Reading a Nanobody Interface on a CHCHD7-like Protein

A tyrosine sits in the short loop between two helices of the target, and much of the binder gathers around it. The target is a coiled-coil-helix-coiled-coil-helix domain-containing protein 7-like from Haliotis, the abalone; the binder is a nanobody. Everything here, structures and outcomes alike, is computed from models of the complex; nothing has been measured.

Target sequence: MASTNGRAINEEERQNKINRSTRQASSDKNPCMTEQQMSYKCLDDNGYDREKCSMCFQNYRNCREFWSRIMTDRKRKGILPVLPAVEDREKVRAEYSHILGW
Starting nanobody: QVQLVESGGGLVQSGDSLRLSCTASGRTSDIIQSGWYRQAPGKRRELVADISSGGRIRYADSVKGRFTISRDNTKDTVYLQMNSLKPEDTAVYYCNALDRSNMYSYWGKGTQVTVSS

Computed backbone of the complex, before any changes:
């Protein structure tokens, strides 16, 4: 049964796989995904008036700086993976918040 | 990293038109909003117009109906068509781009627009 229905269904399924893979890879590499999405939501909610979103943007940058310092410390100590696995991040965040004075 | 270069400024008379261009280079695929700001001597920098990657456009009230922002993604260039220029439009015009990777703004060096009466 070769039909146009198969083409449409197959293309949608291919796009969904690409979207899920892209989303998962981004989360694995970006420990600040939530903060980034909050920034996008703020822009969308405020008609892309970025001045209303400066606190969200700063929060995202603070998150990125925090994890950058963690990764630098782990690299110095020879700890792998340098960016902690997703399941370890809450524990590592808590440990470094007290140690680094954050 | 994004670099922004403005062009098209100059000295014109009241009622004249000018077209400013801003060309981006570097990691331009991360730009989510581009725009034009201006700063007159002794005043704060103010928004003139911006355009998001999704096409949302905003204008300052003082330029609505006279200025038009547009974008050519094939050239990574944003334009500001300025019609019916007034002496009050005299300022250094800066291109700006918001980058999604760190929510960081990049600025051009600016181009002078001077409108004589």
């Amino acid at each position: 049964m070769a039909s146009t229905n198969g083409r449409a269904i197959n293309e949608e399924e291919r796009q969904n796989k690409i979207n899920r893979s892209t989303r998962q890879a981004s989360s694995d590499k970006n420990p600040c995904m939530t903060e980034q999405q909050m920034s996008y939501k703020c822009l969308d909610d405020n008609g892309y008036d970025r001045e209303k979103c400066s606190m969200c943007f700063q929060n995202y940058r603070n998150c990125r700086e925090f994890w950058s310092r963690i990764m630098t410390d782990r690299k110095r100590k020879g700890i792998l993976p340098v960016l902690p696995a997703v399941e370890d991040r809450e524990k590592v965040r808590a440990e470094y918040s007290h140690i680094l004075g954050w | 990293q994004v670099q922004l270069v403005e062009s098209g400024g100059g000295l014109v008379q009241s009622g004249d038109s000018l077209r400013l261009s801003c060309t981006a280079s570097g990691r331009t695929s991360d730009i989510i909003q581009s725009g034009w700001y201006r700063q007159a001597p002794g005043k704060r920098r103010e928004l003139v117009a911006d355009i998001s990657s999704g096409g949302r456009i905003r204008y300052a009230d003082s330029v609505k109906g006279r200025f038009t922002i547009s974008r050519d993604n094939t050239k990574d260039t944003v334009y500001l068509q300025m019609n019916s220029l007034k002496p009050e439009d005299t300022a250094v015009y800066y291109c700006n781009a918001l980058d999604r990777s760190n929510m960081y703004s990049y600025w051009g060096k600016g181009t002078q627009v001077t409108v004589s009466s």

Numbering runs sequentially along each chain, so nanobody positions may differ from standard antibody schemes. The loop tyrosine is the target's Y48, flanked by G47 and D49. In the starting model, Q33 (CDR1) and S52 and R56 (CDR2) rest on Y48, while R58 (CDR2) forms a salt bridge with D49. I32 (CDR1) lies against the target's Y40. CDR3 covers the helices: N96, L98 and S105 meet R50, and M103 settles among S39, Y40, F57 and Y60. The target also presents two more basic residues, R61 and R64.

The first candidate carries S101Q, in CDR3. The substitution is predicted to be neutral, and the working design stays as it is. S101 offers a backbone hydrogen bond to the target's Y60; Q101 keeps it and adds one to R64, while neighbouring N102 gains one to R61. The backbone does this work, which may be why the side chain matters little.

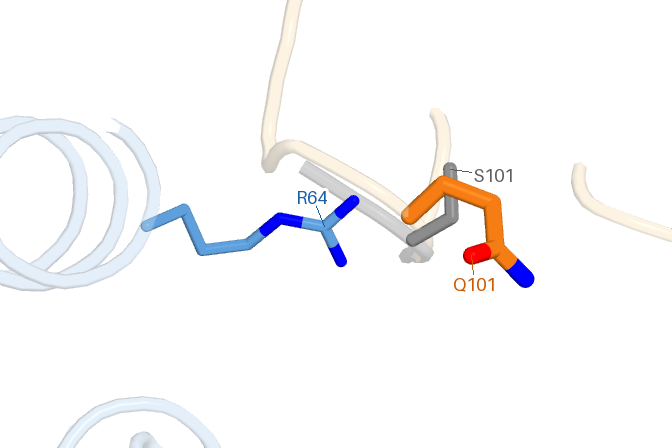
S101Q in close-up beside the target's R64, with the old side chain gray, the new one orange and target residues blue. These views use one predicted model apiece and draw its polar contacts as dashes; the text follows the consensus of the predictions, so the two can differ.

Next come N96Y and S101W together, both in CDR3. This pair is also predicted to be neutral, and is not carried forward. N96 hydrogen-bonds to the target's R50; Y96 lies against it instead. W101 gains contact with R64, and the binder's Y37 now reaches R50 and E51, but Q33 and S105 lose their hydrogen bonds to R50. Gains and losses plausibly offset each other.

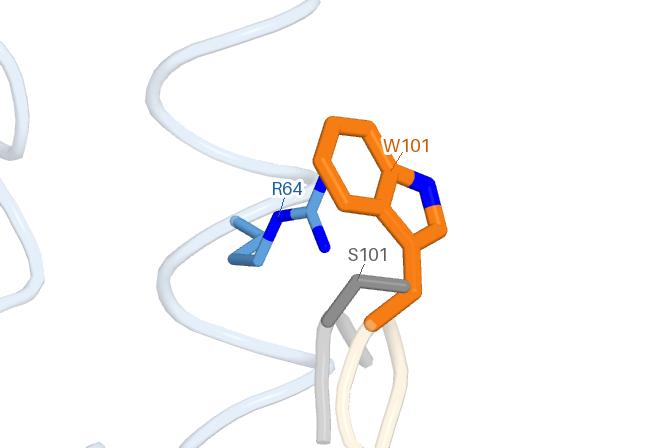
S101W in close-up, with the target's R64.

The third candidate pairs Q33D in CDR1 with R56I in CDR2. The modelled interface deteriorates sharply, so the working design is kept. Q33 hydrogen-bonds to the backbone of Y48 and to R50, and R56 to the backbone of G47; neither replacement settles into a reliable position. Charge alone would suggest that D33 suits R50, but aspartate is shorter than glutamine and may not span the same contacts. The two effects are not separated.

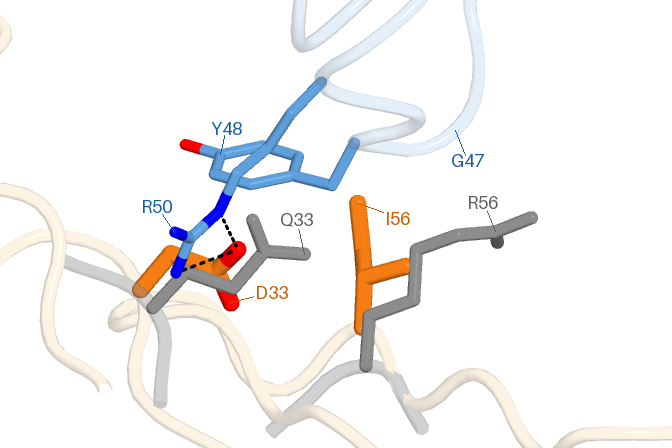
Q33D and R56I in close-up, with the target's G47, Y48 and R50.

S52H in CDR2 is then combined with N102P in CDR3. The pair is predicted to be strongly deleterious and is dropped. S52 is a small residue resting on Y48, and N102 only grazes Y60, R61 and R64. The model places neither new residue with confidence. Histidine is much bulkier than serine, which may crowd the loop, though proline could equally be at fault.

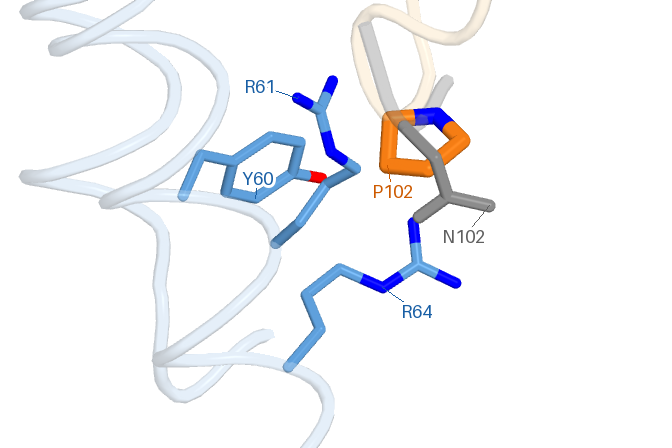
N102P in close-up, with the target's Y60, R61 and R64.

Now a single substitution, Y104D, near the end of CDR3. The modelled interface improves, and D104 enters the working design. Both the old tyrosine and the new aspartate make only slight contact with the target's R61, so the contacts say little about the gain. A likely reason is charge: an acid now sits near a basic residue.

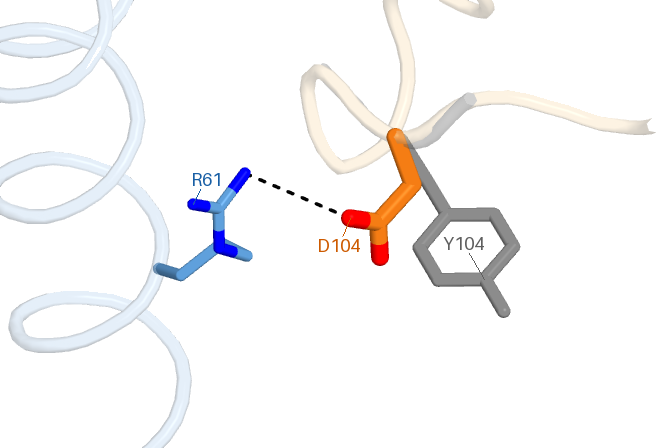
Y104D in close-up, with the target's R61.

R58S in CDR2 and M103Y in CDR3 are tried together. The outcome is a large predicted loss, and the working design stands. R58 holds a salt bridge with D49, whereas S58 has no lasting contact with the target. Y103 keeps most of the methionine's contacts but leaves Y40. Losing the charge that pairs with D49 is a plausible cause, but the tyrosine's share is unknown.

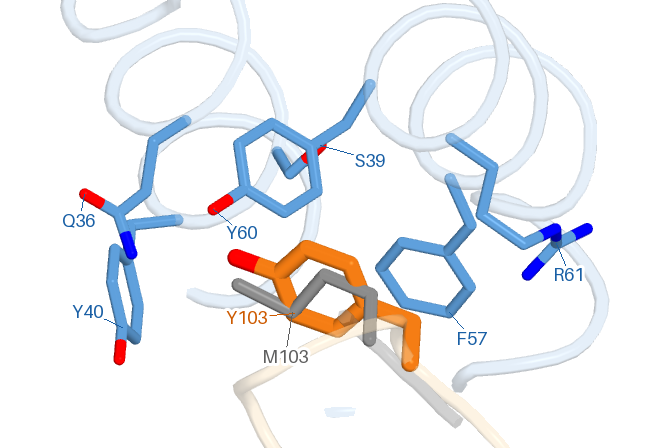
M103Y in close-up, with the target's Q36, S39, Y40, F57, Y60 and R61.

Another pair follows: Q33R in CDR1 and L98W in CDR3. It is predicted to be far worse than the working design, which remains unchanged. Q33 bonds to Y48 and R50, and L98 lies against R50 and F57; the model is unsure where either replacement goes. R33 would bring a positive charge towards the already positive R50, a probable source of trouble, although the larger tryptophan may contribute.

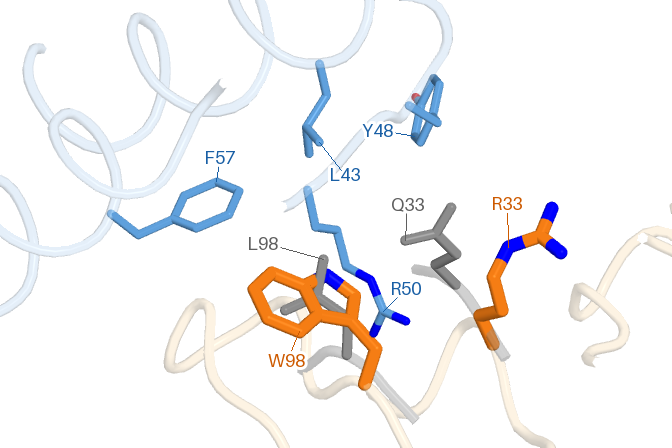
L98W and Q33R in close-up, with the target's L43, Y48, R50 and F57.

The next candidate has R100Q and S101G, side by side in CDR3. The modelled interface deteriorates, plainly but less drastically, and the pair is set aside. R100 makes a backbone hydrogen bond to the target's Q36; Q100 bonds to Y40 instead. G101 keeps the backbone bond to Y60 and adds one to R64. The loss at Q36 may therefore matter more, but the pair cannot prove it.

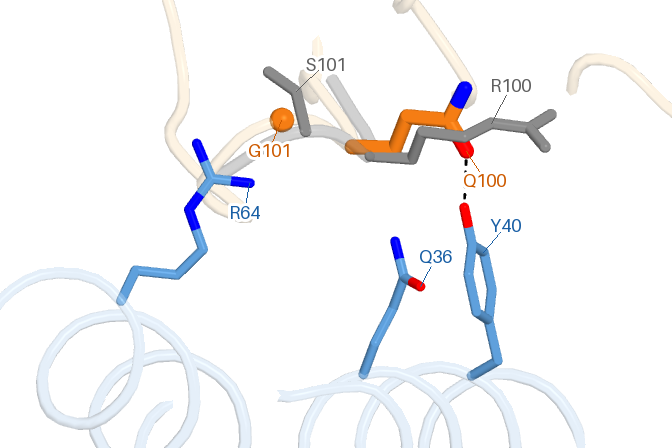
R100Q and S101G in close-up, with the target's Q36, Y40 and R64.

S52D in CDR2 joins D104W in CDR3. Together they are predicted to be highly deleterious, so S52 and D104 stay. On contacts alone this is puzzling: D52 still touches Y48, and W104 packs against R61 more fully than D104 did. One possible factor is that the tryptophan removes the negative charge near R61.

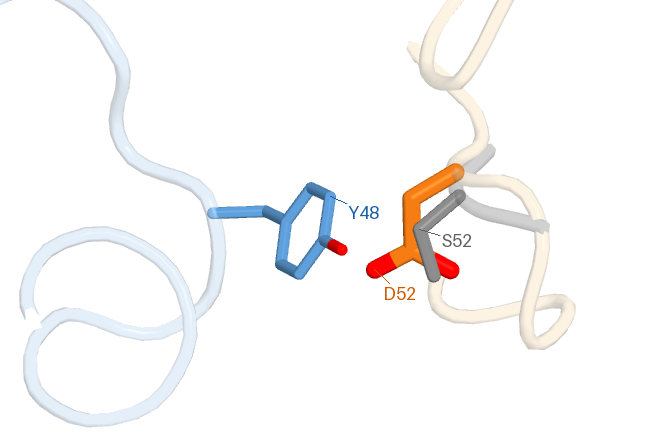
S52D in close-up, with the target's Y48.

I32F, in CDR1, is tested alone. The modelled interface deteriorates greatly, and I32 is retained. Isoleucine lies against the target's Y40, while the model finds no dependable place for phenylalanine. Both are nonpolar, so size is the likelier problem: the larger ring may not fit.

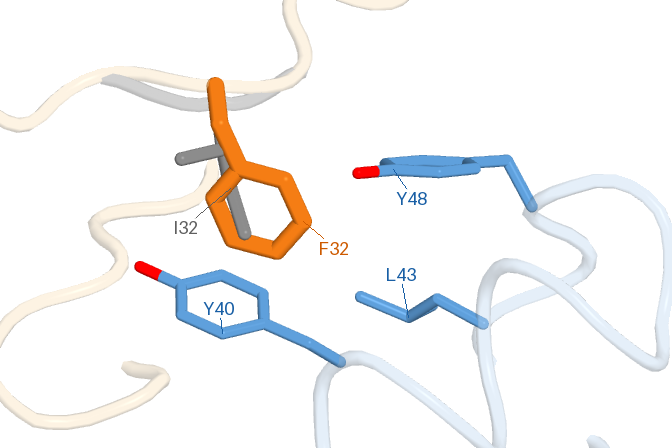
I32F laid onto the earlier design's pose, with the target's Y40, L43 and Y48.

Two CDR2 substitutions, S52K and R56L, make up the following candidate. It too is predicted to be far worse, and neither change is kept. S52 touches Y48, and R56 covers G47 and Y48; neither replacement has a trustworthy position. Lysine is much longer than serine and may not fit over the loop, but the effect of R56L remains unresolved.

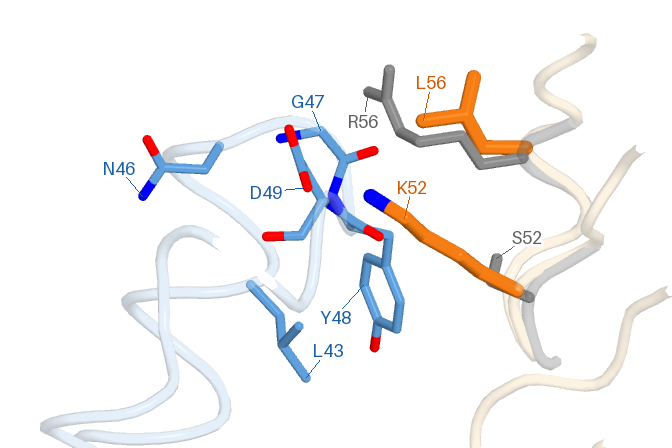
S52K and R56L laid onto the earlier design's pose, with the target's L43, N46, G47, Y48 and D49.

S52R is next, paired with D104P. A large predicted loss again leaves the working design as it was. The small serine on Y48 gives way to a long, charged arginine, while proline takes away the acid near R61. Neither new residue is placed reliably. Bulk at position 52 is a reasonable suspect, with the lost charge at 104 a second.

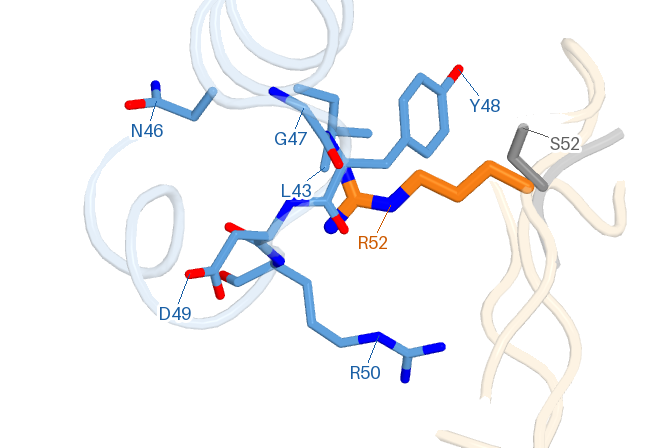
S52R laid onto the earlier design's pose, with the target's L43, N46, G47, Y48, D49 and R50.

R58N in CDR2 and L98A in CDR3 form another pair. They are predicted to be strongly deleterious and go no further. R58 has its salt bridge with D49, and L98 its nonpolar contact with R50 and F57. Neither replacement is modelled with confidence. Asparagine is neutral and cannot form that salt bridge, which may explain part of the loss; the smaller alanine may explain some too.

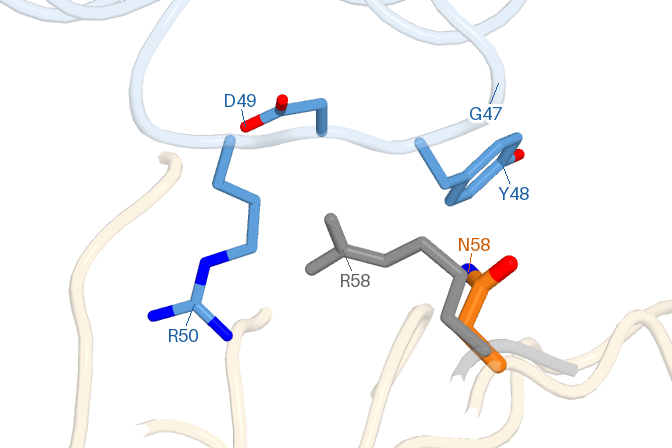
R58N in close-up, with the target's G47, Y48, D49 and R50.

S52M is a single substitution in CDR2. The modelled interface becomes much worse, and serine stays. M52 still rests on Y48, and Q33 even adds packing on R50, but R56 loses its contact with G47. With nothing else changed, the loss belongs to this substitution; the larger side chain may be displacing its neighbour.

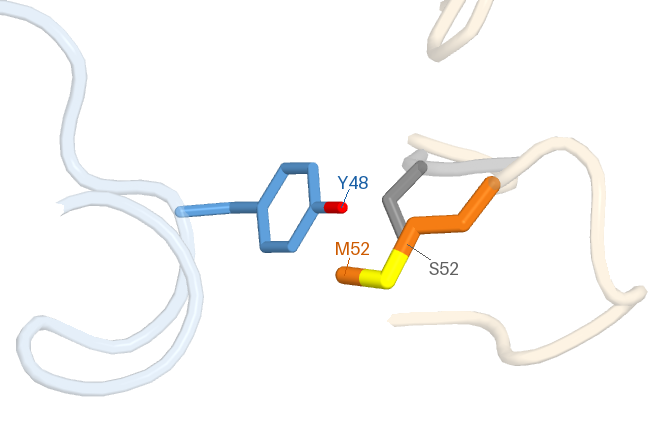
S52M in close-up, with the target's Y48.

R56I in CDR2 now comes with M103F in CDR3. The modelled interface improves, and both substitutions are carried forward. I56 keeps Y48 but gives up G47. F103 keeps all of the methionine's contacts, including the backbone hydrogen bond to R61, and adds Q36. The nonpolar aromatic ring probably suits this patch, although the pair leaves the credit shared.

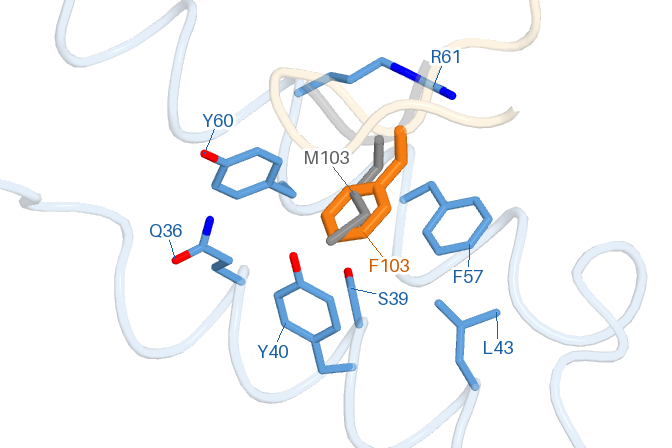
M103F in close-up, with the target's Q36, S39, Y40, L43, F57, Y60 and R61.

S101Q returns, this time with N102L beside it in CDR3. The pair is predicted to be beneficial and joins the working design. Q101 keeps the backbone hydrogen bond to R64 that S101 now makes. L102 keeps the one to R61, trades a hydrogen bond to R64 for packing on both arginines, and may gain from its greater nonpolar surface. S101Q was neutral in the earlier background, which points towards N102L without proving it.

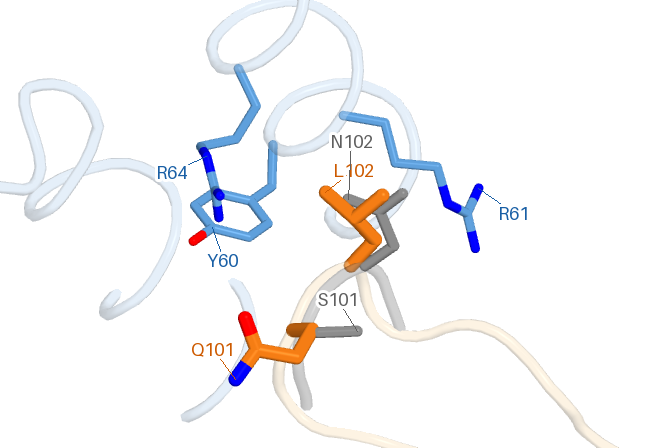
N102L and S101Q in close-up, with the target's Y60, R61 and R64.

The best design overall is this last one, carrying R56I, S101Q, N102L, M103F and Y104D. It is predicted to be far better than the starting nanobody, and its modelled interface is confident. D104 now forms a salt bridge with R61.

Final nanobody: QVQLVESGGGLVQSGDSLRLSCTASGRTSDIIQSGWYRQAPGKRRELVADISSGGIIRYADSVKGRFTISRDNTKDTVYLQMNSLKPEDTAVYYCNALDRQLFDSYWGKGTQVTVSS

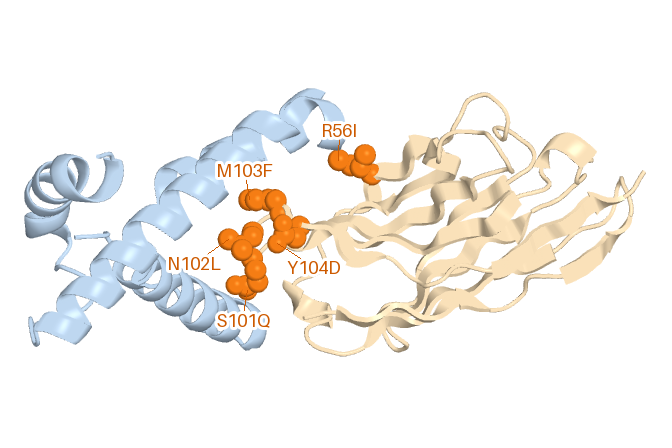
The whole final complex, with the target pale blue, the binder pale orange and the side chains that differ from the start shown as orange spheres.

What, then, do the predictions favor against this target? Around the Y48 loop, they favor a small residue at 52: every replacement tried was larger and came with a large loss, and S52M shows this on its own. Position 32 wants isoleucine rather than the larger phenylalanine. Keeping Q33, which bonds to Y48 and R50, and R58, which pairs with D49, looks prudent, though their replacements were tested only in pairs. Position 56 can be nonpolar, since isoleucine is accepted alongside F103, but leucine there is unresolved.

On the helices, an acid at 104 is favored near the basic R61, and a nonpolar aromatic at 103 appears to suit the patch from Q36 to Y60. Leucine at 102 looks useful across R61 and R64, while 101 tolerates several side chains because its main contact comes from the backbone. L98 and R100 are best left alone, on weaker, paired evidence. Above all, avoid bulk at 52 and 32, and be wary of adding positive charge near R50 or giving up the charge that answers D49.